Interviewer: The target is a cation transporter from Desulfovibrio, possibly just one domain of it: MEMLSFARYVRSFIPGRVRVRHPALRKPAVASEARMRLEGMRGIQSVEVNTETGSALILYNAKELTQDELIAEGVVWARWLNTKG

The starting binder is an antibody Fv: VH: EVQLVESGGDLVKPGGSLKLSCAASGFTFSRYSMSWVRQTPDKRLEWVATITNYEGTTYYPDTVKGRFTISRDNAKNTLYLQMSSLKSEDTAMYYCTRNNTGPEANLQIMDYWGQGTSVTVSS VL: NIMMTQSPSSLAVSAGEKVTMNCKSSQSLYVSKLEVNALAWYQQKPGQSPKLLIYWASVRISGVPDRFTGSGSGTDFTLTISSVQTEDLAVYYCHQYLNISSPTFGGGTKLEIK

This is the structural model for those sequences.
């Protein structure tokens, strides 16, 4: 399902903290754009991207973003990253 | 808690000018795109202006283009709408909105609205 | 501009009843790149400003009760309230945000409780 298309990129998850890995994040321009746009997203507190591994650590307000919203947003972001290549 | 408080609405004559303000608190203002949306007396909602968060790019519908200017002061956490050449059809409640964007900046979702400030344009 | 048509313009129901209201756009709101529809629903209670209920046609914002369900795709969308509560008295607006330069709203559906 759509949730599973996002889950393959998740490396760790607890409420308020998610780490994801996607090959496109190894490209500095993509990493910079993703970080900038994620920081402007509702409930996001901080985003750190490691371009060597293509991983992102995202801290967020779990009271402002529910798990269901995070999954829905994650699917959309994964689709976007897939277009970056 | 996110708060948006509009001010500056008034009764003005056609051809007049007004500057609206929206004081923002409870979030990092500079991270968000912002809009003005108005509600006319018949309760219809009409988008009026958008300003983006990082580049400050502005967008307007043809109905207000050239007459209205959206701007922001990130140091003061304040959004503005400068209105000129006002017409009777500009009579409305004016709301400021905080916009959430996903990975595509074109997709602007107005996730918080202020209480509004009333503008009446009448002879 | 994309025209948004809501129906019915108003309706009255008893508490506990199911309500369905419709929103039709003059162009598709589907964003194939992201596989989402650029459609939101807003609730405006008497004397209040609009509040976001649902975005991307079907995703409830935090705090919105499960009785609110958004569905549809392309040009045809619905908002369903499975068991209407007295506090649901409001005008409901659909809104398309497909392009930053031309967002538009529907005319609203007024929900009254008998």
């Amino acid at each position: 399902m759509e949730m599973l298309s996002f889950a393959r990129y998740v490396r760790s998850f607890i409420p308020g903290r998610v780490r994801v890995r996607h090959p496109a994040l190894r490209k500095p321009a993509v990493a910079s754009e993703a970080r900038m746009r994620l920081e402007g997203m509702r409930g996001i507190q901080s985003v750190e991207v490691n371009t060597e591994t293509g991983s992102a650590l995202i801290l967020y307000n779990a009271k402002e973003l529910t798990q269901d919203e995070l999954i829905a947003e994650g699917v959309v972001w994964a689709r976007w990253l897939n277009t970056k290549g | 808690e996110v708060q948006l408080v509009e001010s500056g609405g008034d009764l003005v004559k056609p051809g007049g000018s007004l500057k609206l303000s929206c004081a923002a608190s409870g979030f990092t203002f500079s991270r968000y795109s912002m809009s003005w949306v108005r509600q006319t007396p018949d309760k219809r909602l009409e988008w009026v202006a958008t300003i983006t968060n990082y580049e400050g790019t502005t967008y307007y519908p043809d109905t207000v283009k050239g007459r209205f200017t959206i701007s922001r002061d990130n140091a003061k956490n304040t959004l503005y709408l400068q209105m000129s050449s006002l017409k009777s059809e500009d009579t409305a409640m004016y709301y400021c909105t905080r916009n959430n964007t996903g990975p595509e900046a074109n997709l602007q979702i107005m996730d918080y609205w202020g209480q509004g400030t009333s503008v009446t344009v009448s002879s | 501009n994309i025209m948004m048509t809501q129906s019915p313009s108003s309706l009255a129901v008893s508490a506990g009843e199911k309500v369905t209201m419709n929103c039709k756009s003059s162009q598709s709101l589907y964003v194939s790149k992201l596989e989402v529809n650029a459609l939101a629903w807003y609730q405006q209670k008497p004397g209040q400003s609009p509040k976001l209920l649902i975005y991307w046609a079907s995703v409830r914002i935090s705090g919105v009760p499960d009785r609110f369900t958004g569905s549809g795709s392309g040009t045809d969308f619905t908002l369903t309230i499975s068991s209407v509560q007295t506090e649901d008295l409001a005008v409901y607006y659909c809104h398309q945000y497909l392009n930053i330069s031309s967002p538009t709203f529907g005319g609203g559906t007024k929900l009254e409780i008998k």

Where do the two meet?

Designer: H: and L: mark the antibody's heavy and light chains, each numbered sequentially, and residues without a prefix are the target's. The heavy chain covers the stretch from Met36 to Ile44, including Arg42, and reaches Glu64. The light chain follows a helix bearing Glu69, Glu73 and Arg79. Both meet a hydrophobic patch around Val76 and Trp80. Every complex here is a computed model, so every binding outcome is a prediction rather than a measurement.

Interviewer: What happens with L:Leu34Ile and L:Tyr55Glu together?

Designer: The variant is a far poorer predicted binder. In the parent sequence, meaning the best design so far, L:Leu34 in CDR-L1 rests against Val76 and Trp80, while framework residue L:Tyr55 hydrogen-bonds to Glu73. The variant cannot be placed reliably, so its contacts are unknown. Repulsion between the new glutamate and Glu73 is plausible, but either swap could be responsible.

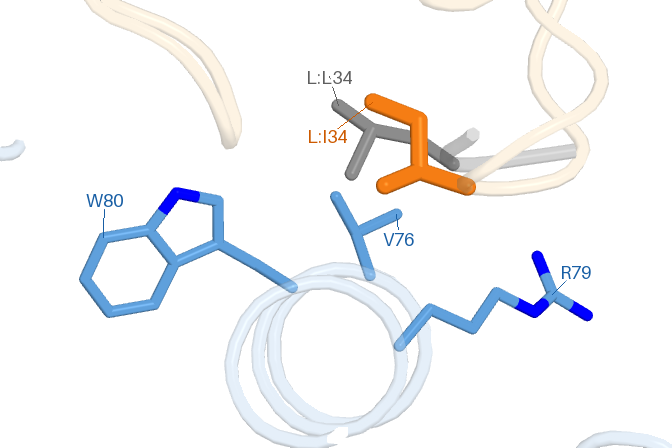
L:Leu34Ile is overlaid on the parent pose beside Val76, Arg79 and Trp80, with the old side chain gray, the new one orange and target residues blue. Throughout, dashed lines are the polar contacts of just the one model drawn; the text counts only contacts that most of the models share.

Interviewer: And H:Arg98Tyr with H:Asp111Gln, at the base of CDR-H3?

Designer: That makes a poorer predicted binder. Glutamine still lies against Arg42, but tyrosine gives up the salt bridge to Glu64 and finds no lasting partner. Light-chain contacts with Arg42 and Lys63 also disappear, so the cost may be spread over several places.

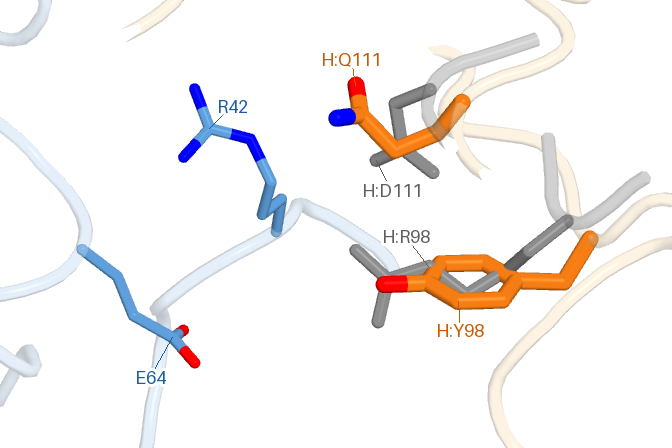
H:Arg98Tyr and H:Asp111Gln are shown with Arg42 and Glu64.

Interviewer: What about H:Tyr54Leu with H:Ala105Trp?

Designer: Predicted binding is about the same, and the parent sequence stays. Leucine in CDR-H2 covers Met36 as tyrosine does, and tryptophan in CDR-H3 leans on Arg37, which alanine only grazes. The added contact brings no net gain in this pairing.

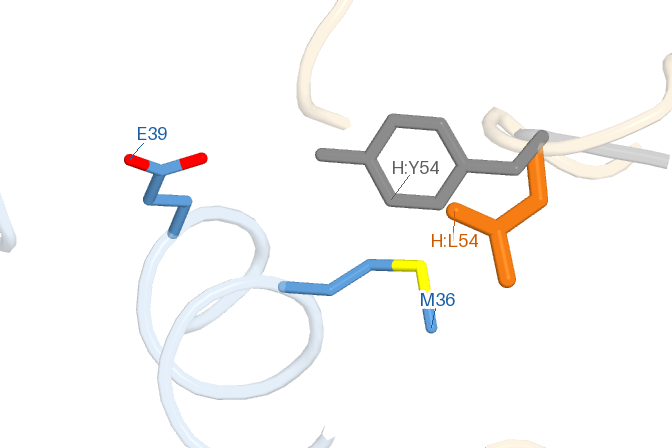
H:Tyr54Leu appears beside Met36 and Glu39.

Interviewer: How does L:Tyr55Glu fare alongside L:Trp56Val?

Designer: It is a much poorer predicted binder, with no dependable placement. The swaps remove the tyrosine that bonds to Glu73 and the CDR-L2 tryptophan lying across Glu73 and Val76. Both variants with L:Glu55 fare badly, which suggests an acid is unwelcome by this acidic helix, though neither isolates it.

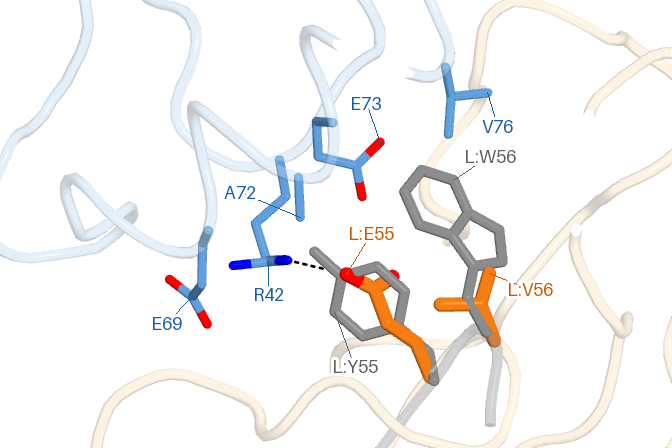
L:Tyr55Glu and L:Trp56Val are drawn with Arg42, Glu69, Ala72, Glu73 and Val76.

Interviewer: What does H:Asn106Asp do alone?

Designer: It gives a far poorer predicted binder whose position on the target is uncertain. This CDR-H3 asparagine has no persistent target contact, so the contacts do not explain the result. The new charge might disturb the loop's shape.

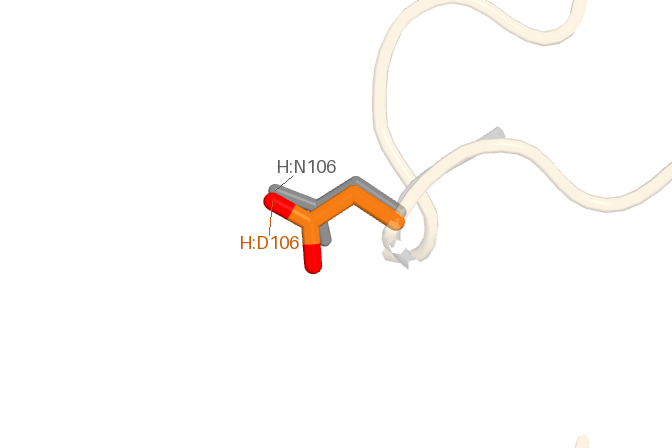
H:Asn106Asp is overlaid on the parent pose, with no target residue near enough to draw.

Interviewer: And H:Pro103Thr with L:Ser62Gln?

Designer: Again a much poorer predicted binder, without a trustworthy pose. In the parent sequence, H:Pro103 nestles against Val76, Trp77 and Trp80 while its backbone bonds to Arg37. L:Ser62 in CDR-L2 hydrogen-bonds with Lys63 and Glu69. Threonine is more polar and less rigid than proline, and glutamine is larger than serine, so either could spoil a close fit.

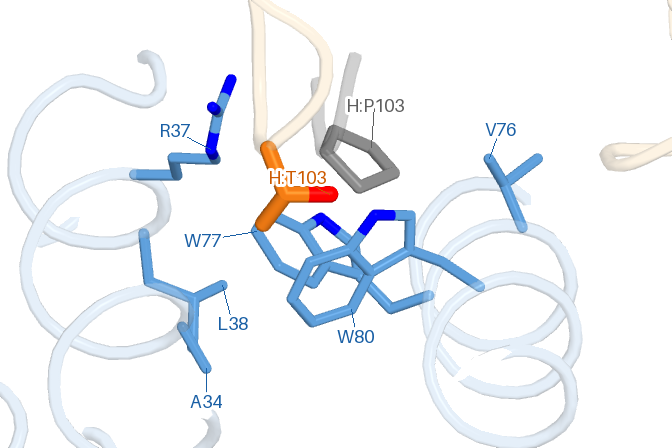
H:Pro103Thr is overlaid on the parent pose near Arg37, Val76, Trp77 and Trp80.

Interviewer: What comes of H:Ala105Pro?

Designer: This is a better predicted binder, and it becomes the parent sequence. Proline settles against Arg37, and L:Ser62 gains contact with Glu64. Tryptophan also reaches Arg37 in the earlier pair without a net benefit, so I infer that proline may help by stiffening the loop as well.

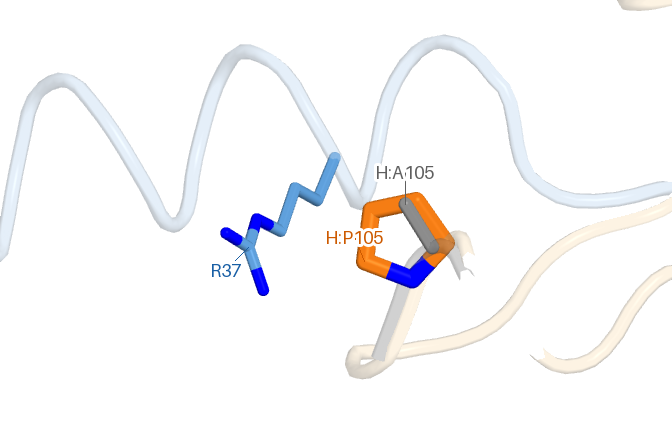
H:Ala105Pro is shown beside Arg37.

Interviewer: How about H:Asn100Trp with L:Glu35Trp?

Designer: The pair yields a far poorer predicted binder. In CDR-H3, tryptophan touches Met41, Arg42 and Glu73 but loses asparagine's hydrogen bond to the Arg42 backbone. In CDR-L1, tryptophan stays against Arg79 but cannot form glutamate's salt bridge. The backbone bond from H:Pro103 to Trp80 also goes. Bulk seems a poor substitute for these polar contacts.

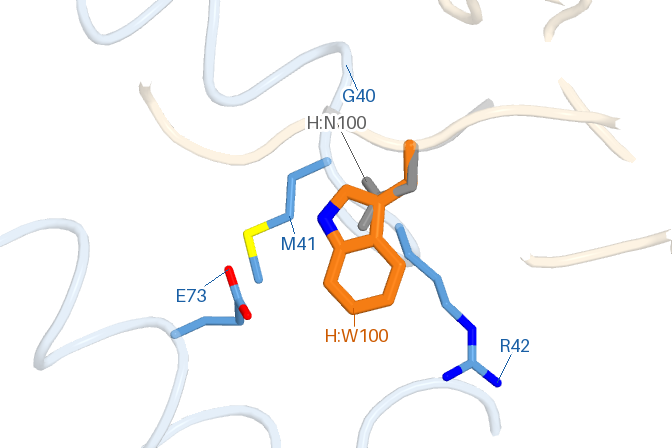
H:Asn100Trp appears with Gly40, Met41, Arg42 and Glu73.

Interviewer: And L:Tyr55His by itself?

Designer: It is a comparable predicted binder and is not kept. Histidine only brushes Glu69 and Glu73, and tyrosine's hydrogen bond to Glu73 is gone. That bond therefore looks dispensable, although a contact gained between H:Tyr32 and Met41 may compensate.

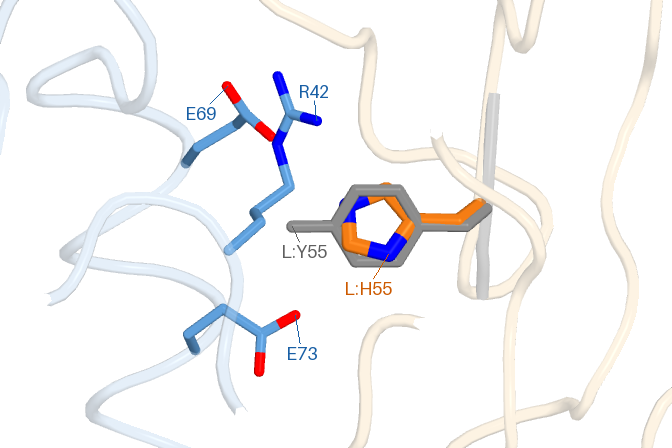
L:Tyr55His is drawn near Arg42, Glu69 and Glu73.

Interviewer: What about H:Ile109Asp with L:Tyr55Arg?

Designer: Together they make a better predicted binder, and both carry forward. Arginine turns the hydrogen bond with Glu73 into a salt bridge, which plausibly suits this acidic helix. Neither residue at H:109 in CDR-H3 holds a target contact, but nearby H:Tyr112 gains a hydrogen bond to Glu64. The credit cannot be assigned to one swap.

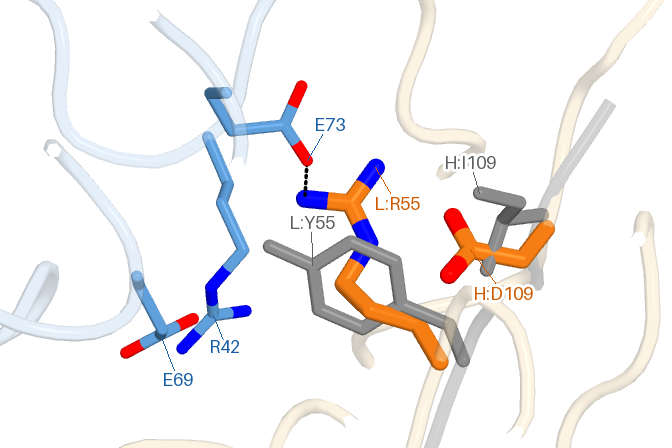
L:Tyr55Arg and H:Ile109Asp are shown with Arg42, Glu69 and Glu73.

Interviewer: How do H:Asn100Tyr and H:Tyr112Phe compare with that?

Designer: They produce a much poorer predicted binder. The new tyrosine bonds to Glu73 instead of the Arg42 backbone, and phenylalanine, lacking a hydroxyl, lets go of Glu64. H:Thr101 also loses its backbone bond to Gly40, and H:Asp111 its salt bridge to Arg42. The larger side chain at H:100 may displace its neighbors.

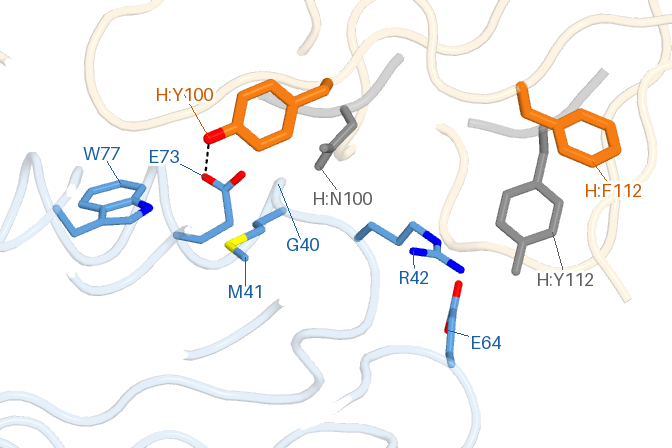
H:Asn100Tyr and H:Tyr112Phe appear with Gly40, Met41, Arg42, Glu64 and Glu73.

Interviewer: And H:Tyr32Phe with H:Asp111Phe?

Designer: Predicted binding is essentially unchanged, so the parent sequence stands. H:Phe32 in CDR-H1 keeps Gly40 but loses Met41. H:Phe111 rests on Arg42 without a salt bridge, and the bridge from H:Arg98 to Glu64 goes too. New contacts with Arg42, Glu73 and Val76, plus the removal of an acid near Glu64, may offset those losses.

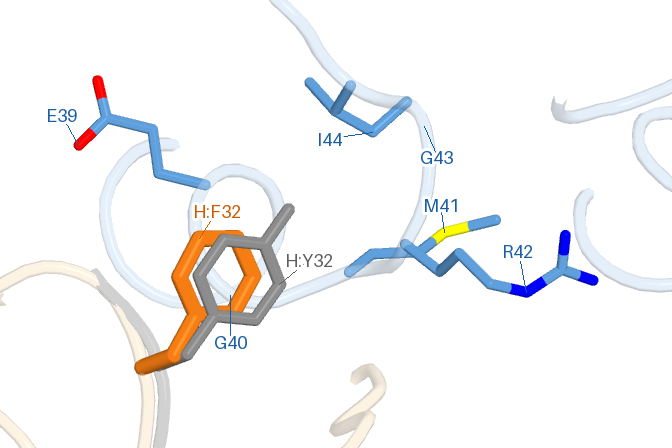
H:Tyr32Phe is shown along the target stretch from Glu39 to Ile44.

Interviewer: What if H:Asn100Tyr comes with H:Thr101Asp?

Designer: The result is a far poorer predicted binder with no credible pose. In the parent sequence, these two side chains hydrogen-bond to the backbone at Arg42 and Gly40. Replacing both probably disrupts that close approach.

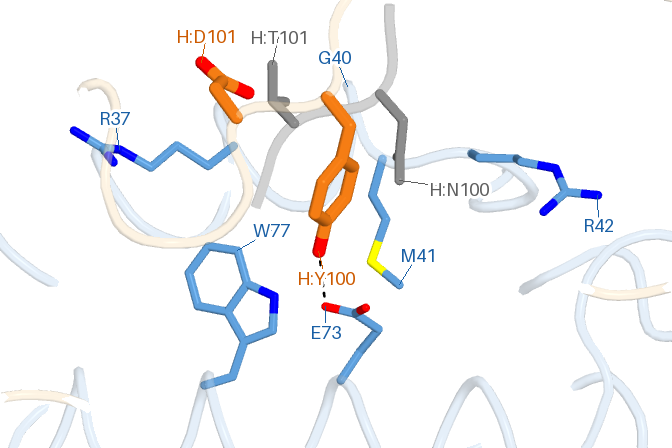
H:Asn100Tyr and H:Thr101Asp are drawn with Arg37, Gly40, Met41, Arg42 and Glu73.

Interviewer: And H:Asn99Arg with H:Thr101Val?

Designer: That variant is a poorer predicted binder. Arginine, like asparagine, only skims Gly40. Valine touches Arg37 and Gly40 and retains the backbone-to-backbone bond, but it has no hydroxyl for threonine's side-chain bond to Gly40. That loss may matter, as may the added positive charge.

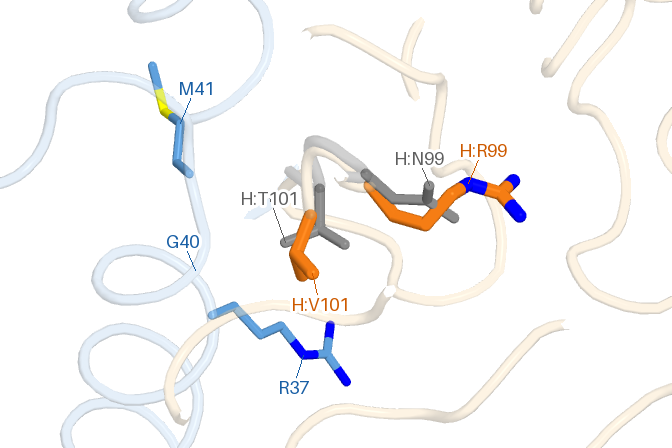
H:Asn99Arg and H:Thr101Val appear near Arg37, Gly40 and Met41.

Interviewer: What happens with L:Arg55Tyr and L:Ile61Ala?

Designer: A better predicted binder emerges and takes over as the parent sequence. The salt bridge to Glu73 goes, and the restored tyrosine now lies against Arg42 and hydrogen-bonds to Glu69. Alanine in CDR-L2 gives up isoleucine's contact with Arg42, while H:Asp109 gains a salt bridge to that arginine. The smaller side chain may let this cluster rearrange, though the swaps are not tested separately.

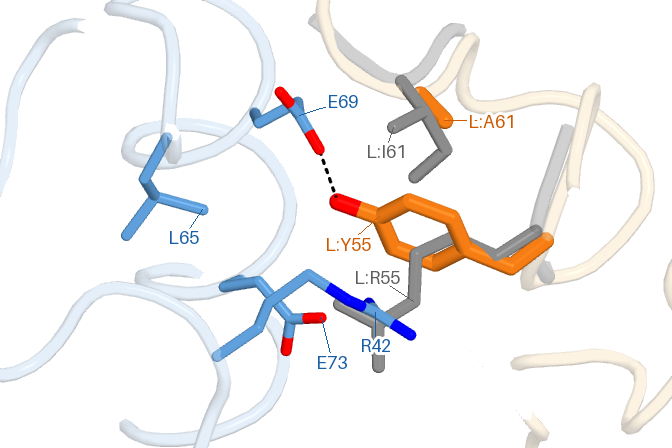
L:Arg55Tyr and L:Ile61Ala are shown with Arg42, Leu65, Glu69 and Glu73.

Interviewer: How about H:Asn100Gly with H:Thr101Asp?

Designer: It is a far poorer predicted binder. Glycine loses asparagine's bond to the Arg42 backbone and its snug fit against Met41 and Arg42. Aspartate keeps the backbone bond to Gly40, but H:Pro103 loses its bond to Arg37. Glycine's flexibility or aspartate's charge could be unsettling the loop.

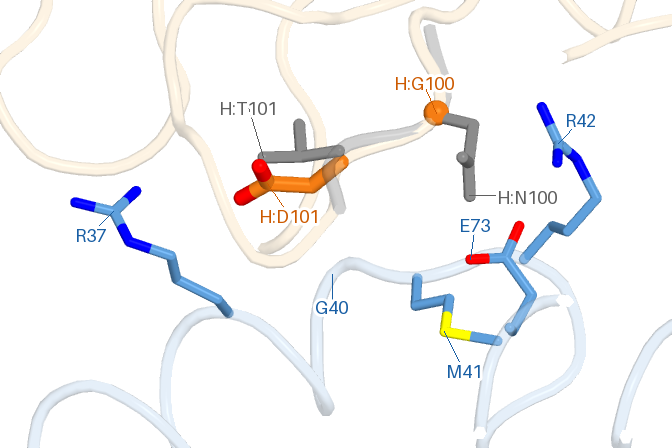
H:Asn100Gly and H:Thr101Asp are drawn with Arg37, Gly40, Met41, Arg42 and Glu73.

Interviewer: And H:Asn100Asp with L:Glu35Asp?

Designer: This too is a much poorer predicted binder, although most contacts survive. L:Asp35 keeps the salt bridge to Arg79. H:Asp100 keeps the bond to the Arg42 backbone and even adds a salt bridge with that residue, but it sits close to Glu73. Repulsion there may outweigh the gain, and the shorter acid at L:35 could also contribute.

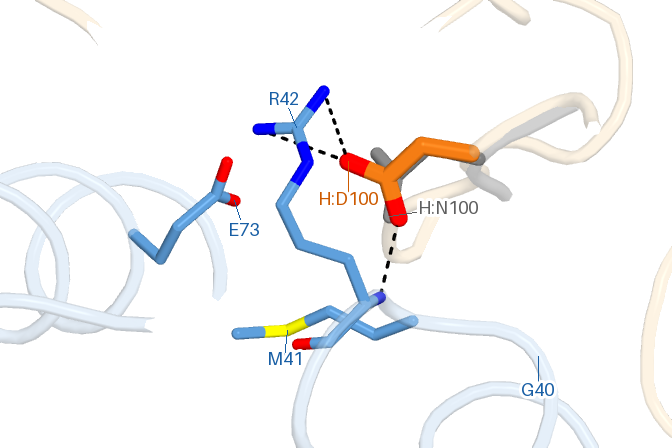
H:Asn100Asp appears with Gly40, Met41, Arg42 and Glu73.

Interviewer: Which design comes out best overall?

Designer: The one carrying H:Ala105Pro, H:Ile109Asp and L:Ile61Ala, with L:55 back to tyrosine. It is a far better predicted binder than the start, and its interface is modeled with confidence. Its sequence is: VH: EVQLVESGGDLVKPGGSLKLSCAASGFTFSRYSMSWVRQTPDKRLEWVATITNYEGTTYYPDTVKGRFTISRDNAKNTLYLQMSSLKSEDTAMYYCTRNNTGPEPNLQDMDYWGQGTSVTVSS VL: NIMMTQSPSSLAVSAGEKVTMNCKSSQSLYVSKLEVNALAWYQQKPGQSPKLLIYWASVRASGVPDRFTGSGSGTDFTLTISSVQTEDLAVYYCHQYLNISSPTFGGGTKLEIK

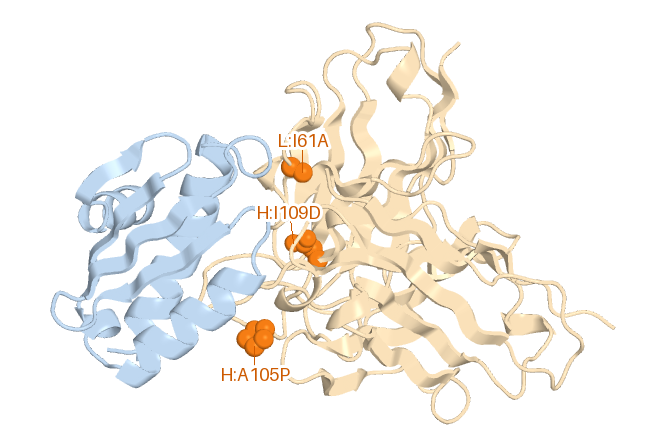
The whole final complex shows the target in pale blue and the binder in pale orange, with side chains that differ from the start as orange spheres.

Interviewer: So what does this target want from a binder?

Designer: The predictions favor a CDR-H3 that fits the target's backbone closely, with neutral, polar H:Asn100 and H:Thr101 bonding at Arg42 and Gly40, and proline at H:105 beside Arg37. Nonpolar H:Pro103 and L:Leu34 cover the patch around Val76 and Trp80. Along that helix, L:Glu35 pairs with Arg79, L:Trp56 bonds to Glu73, and small L:Ser62 links Glu69 and Lys63. Around Arg42, the favored combination is an acid at H:109, tyrosine at L:55 and a small residue at L:61. H:32, H:54 and H:111 appear more tolerant.

The predictions argue against acids at H:100 or L:55, both near Glu73, and against aspartate at H:106, even though the asparagine there makes no lasting target contact. Every variant replacing H:Asn100, whether with something larger, smaller or charged, is a far poorer predicted binder. Each also carries a second swap, but the pattern favors keeping that asparagine.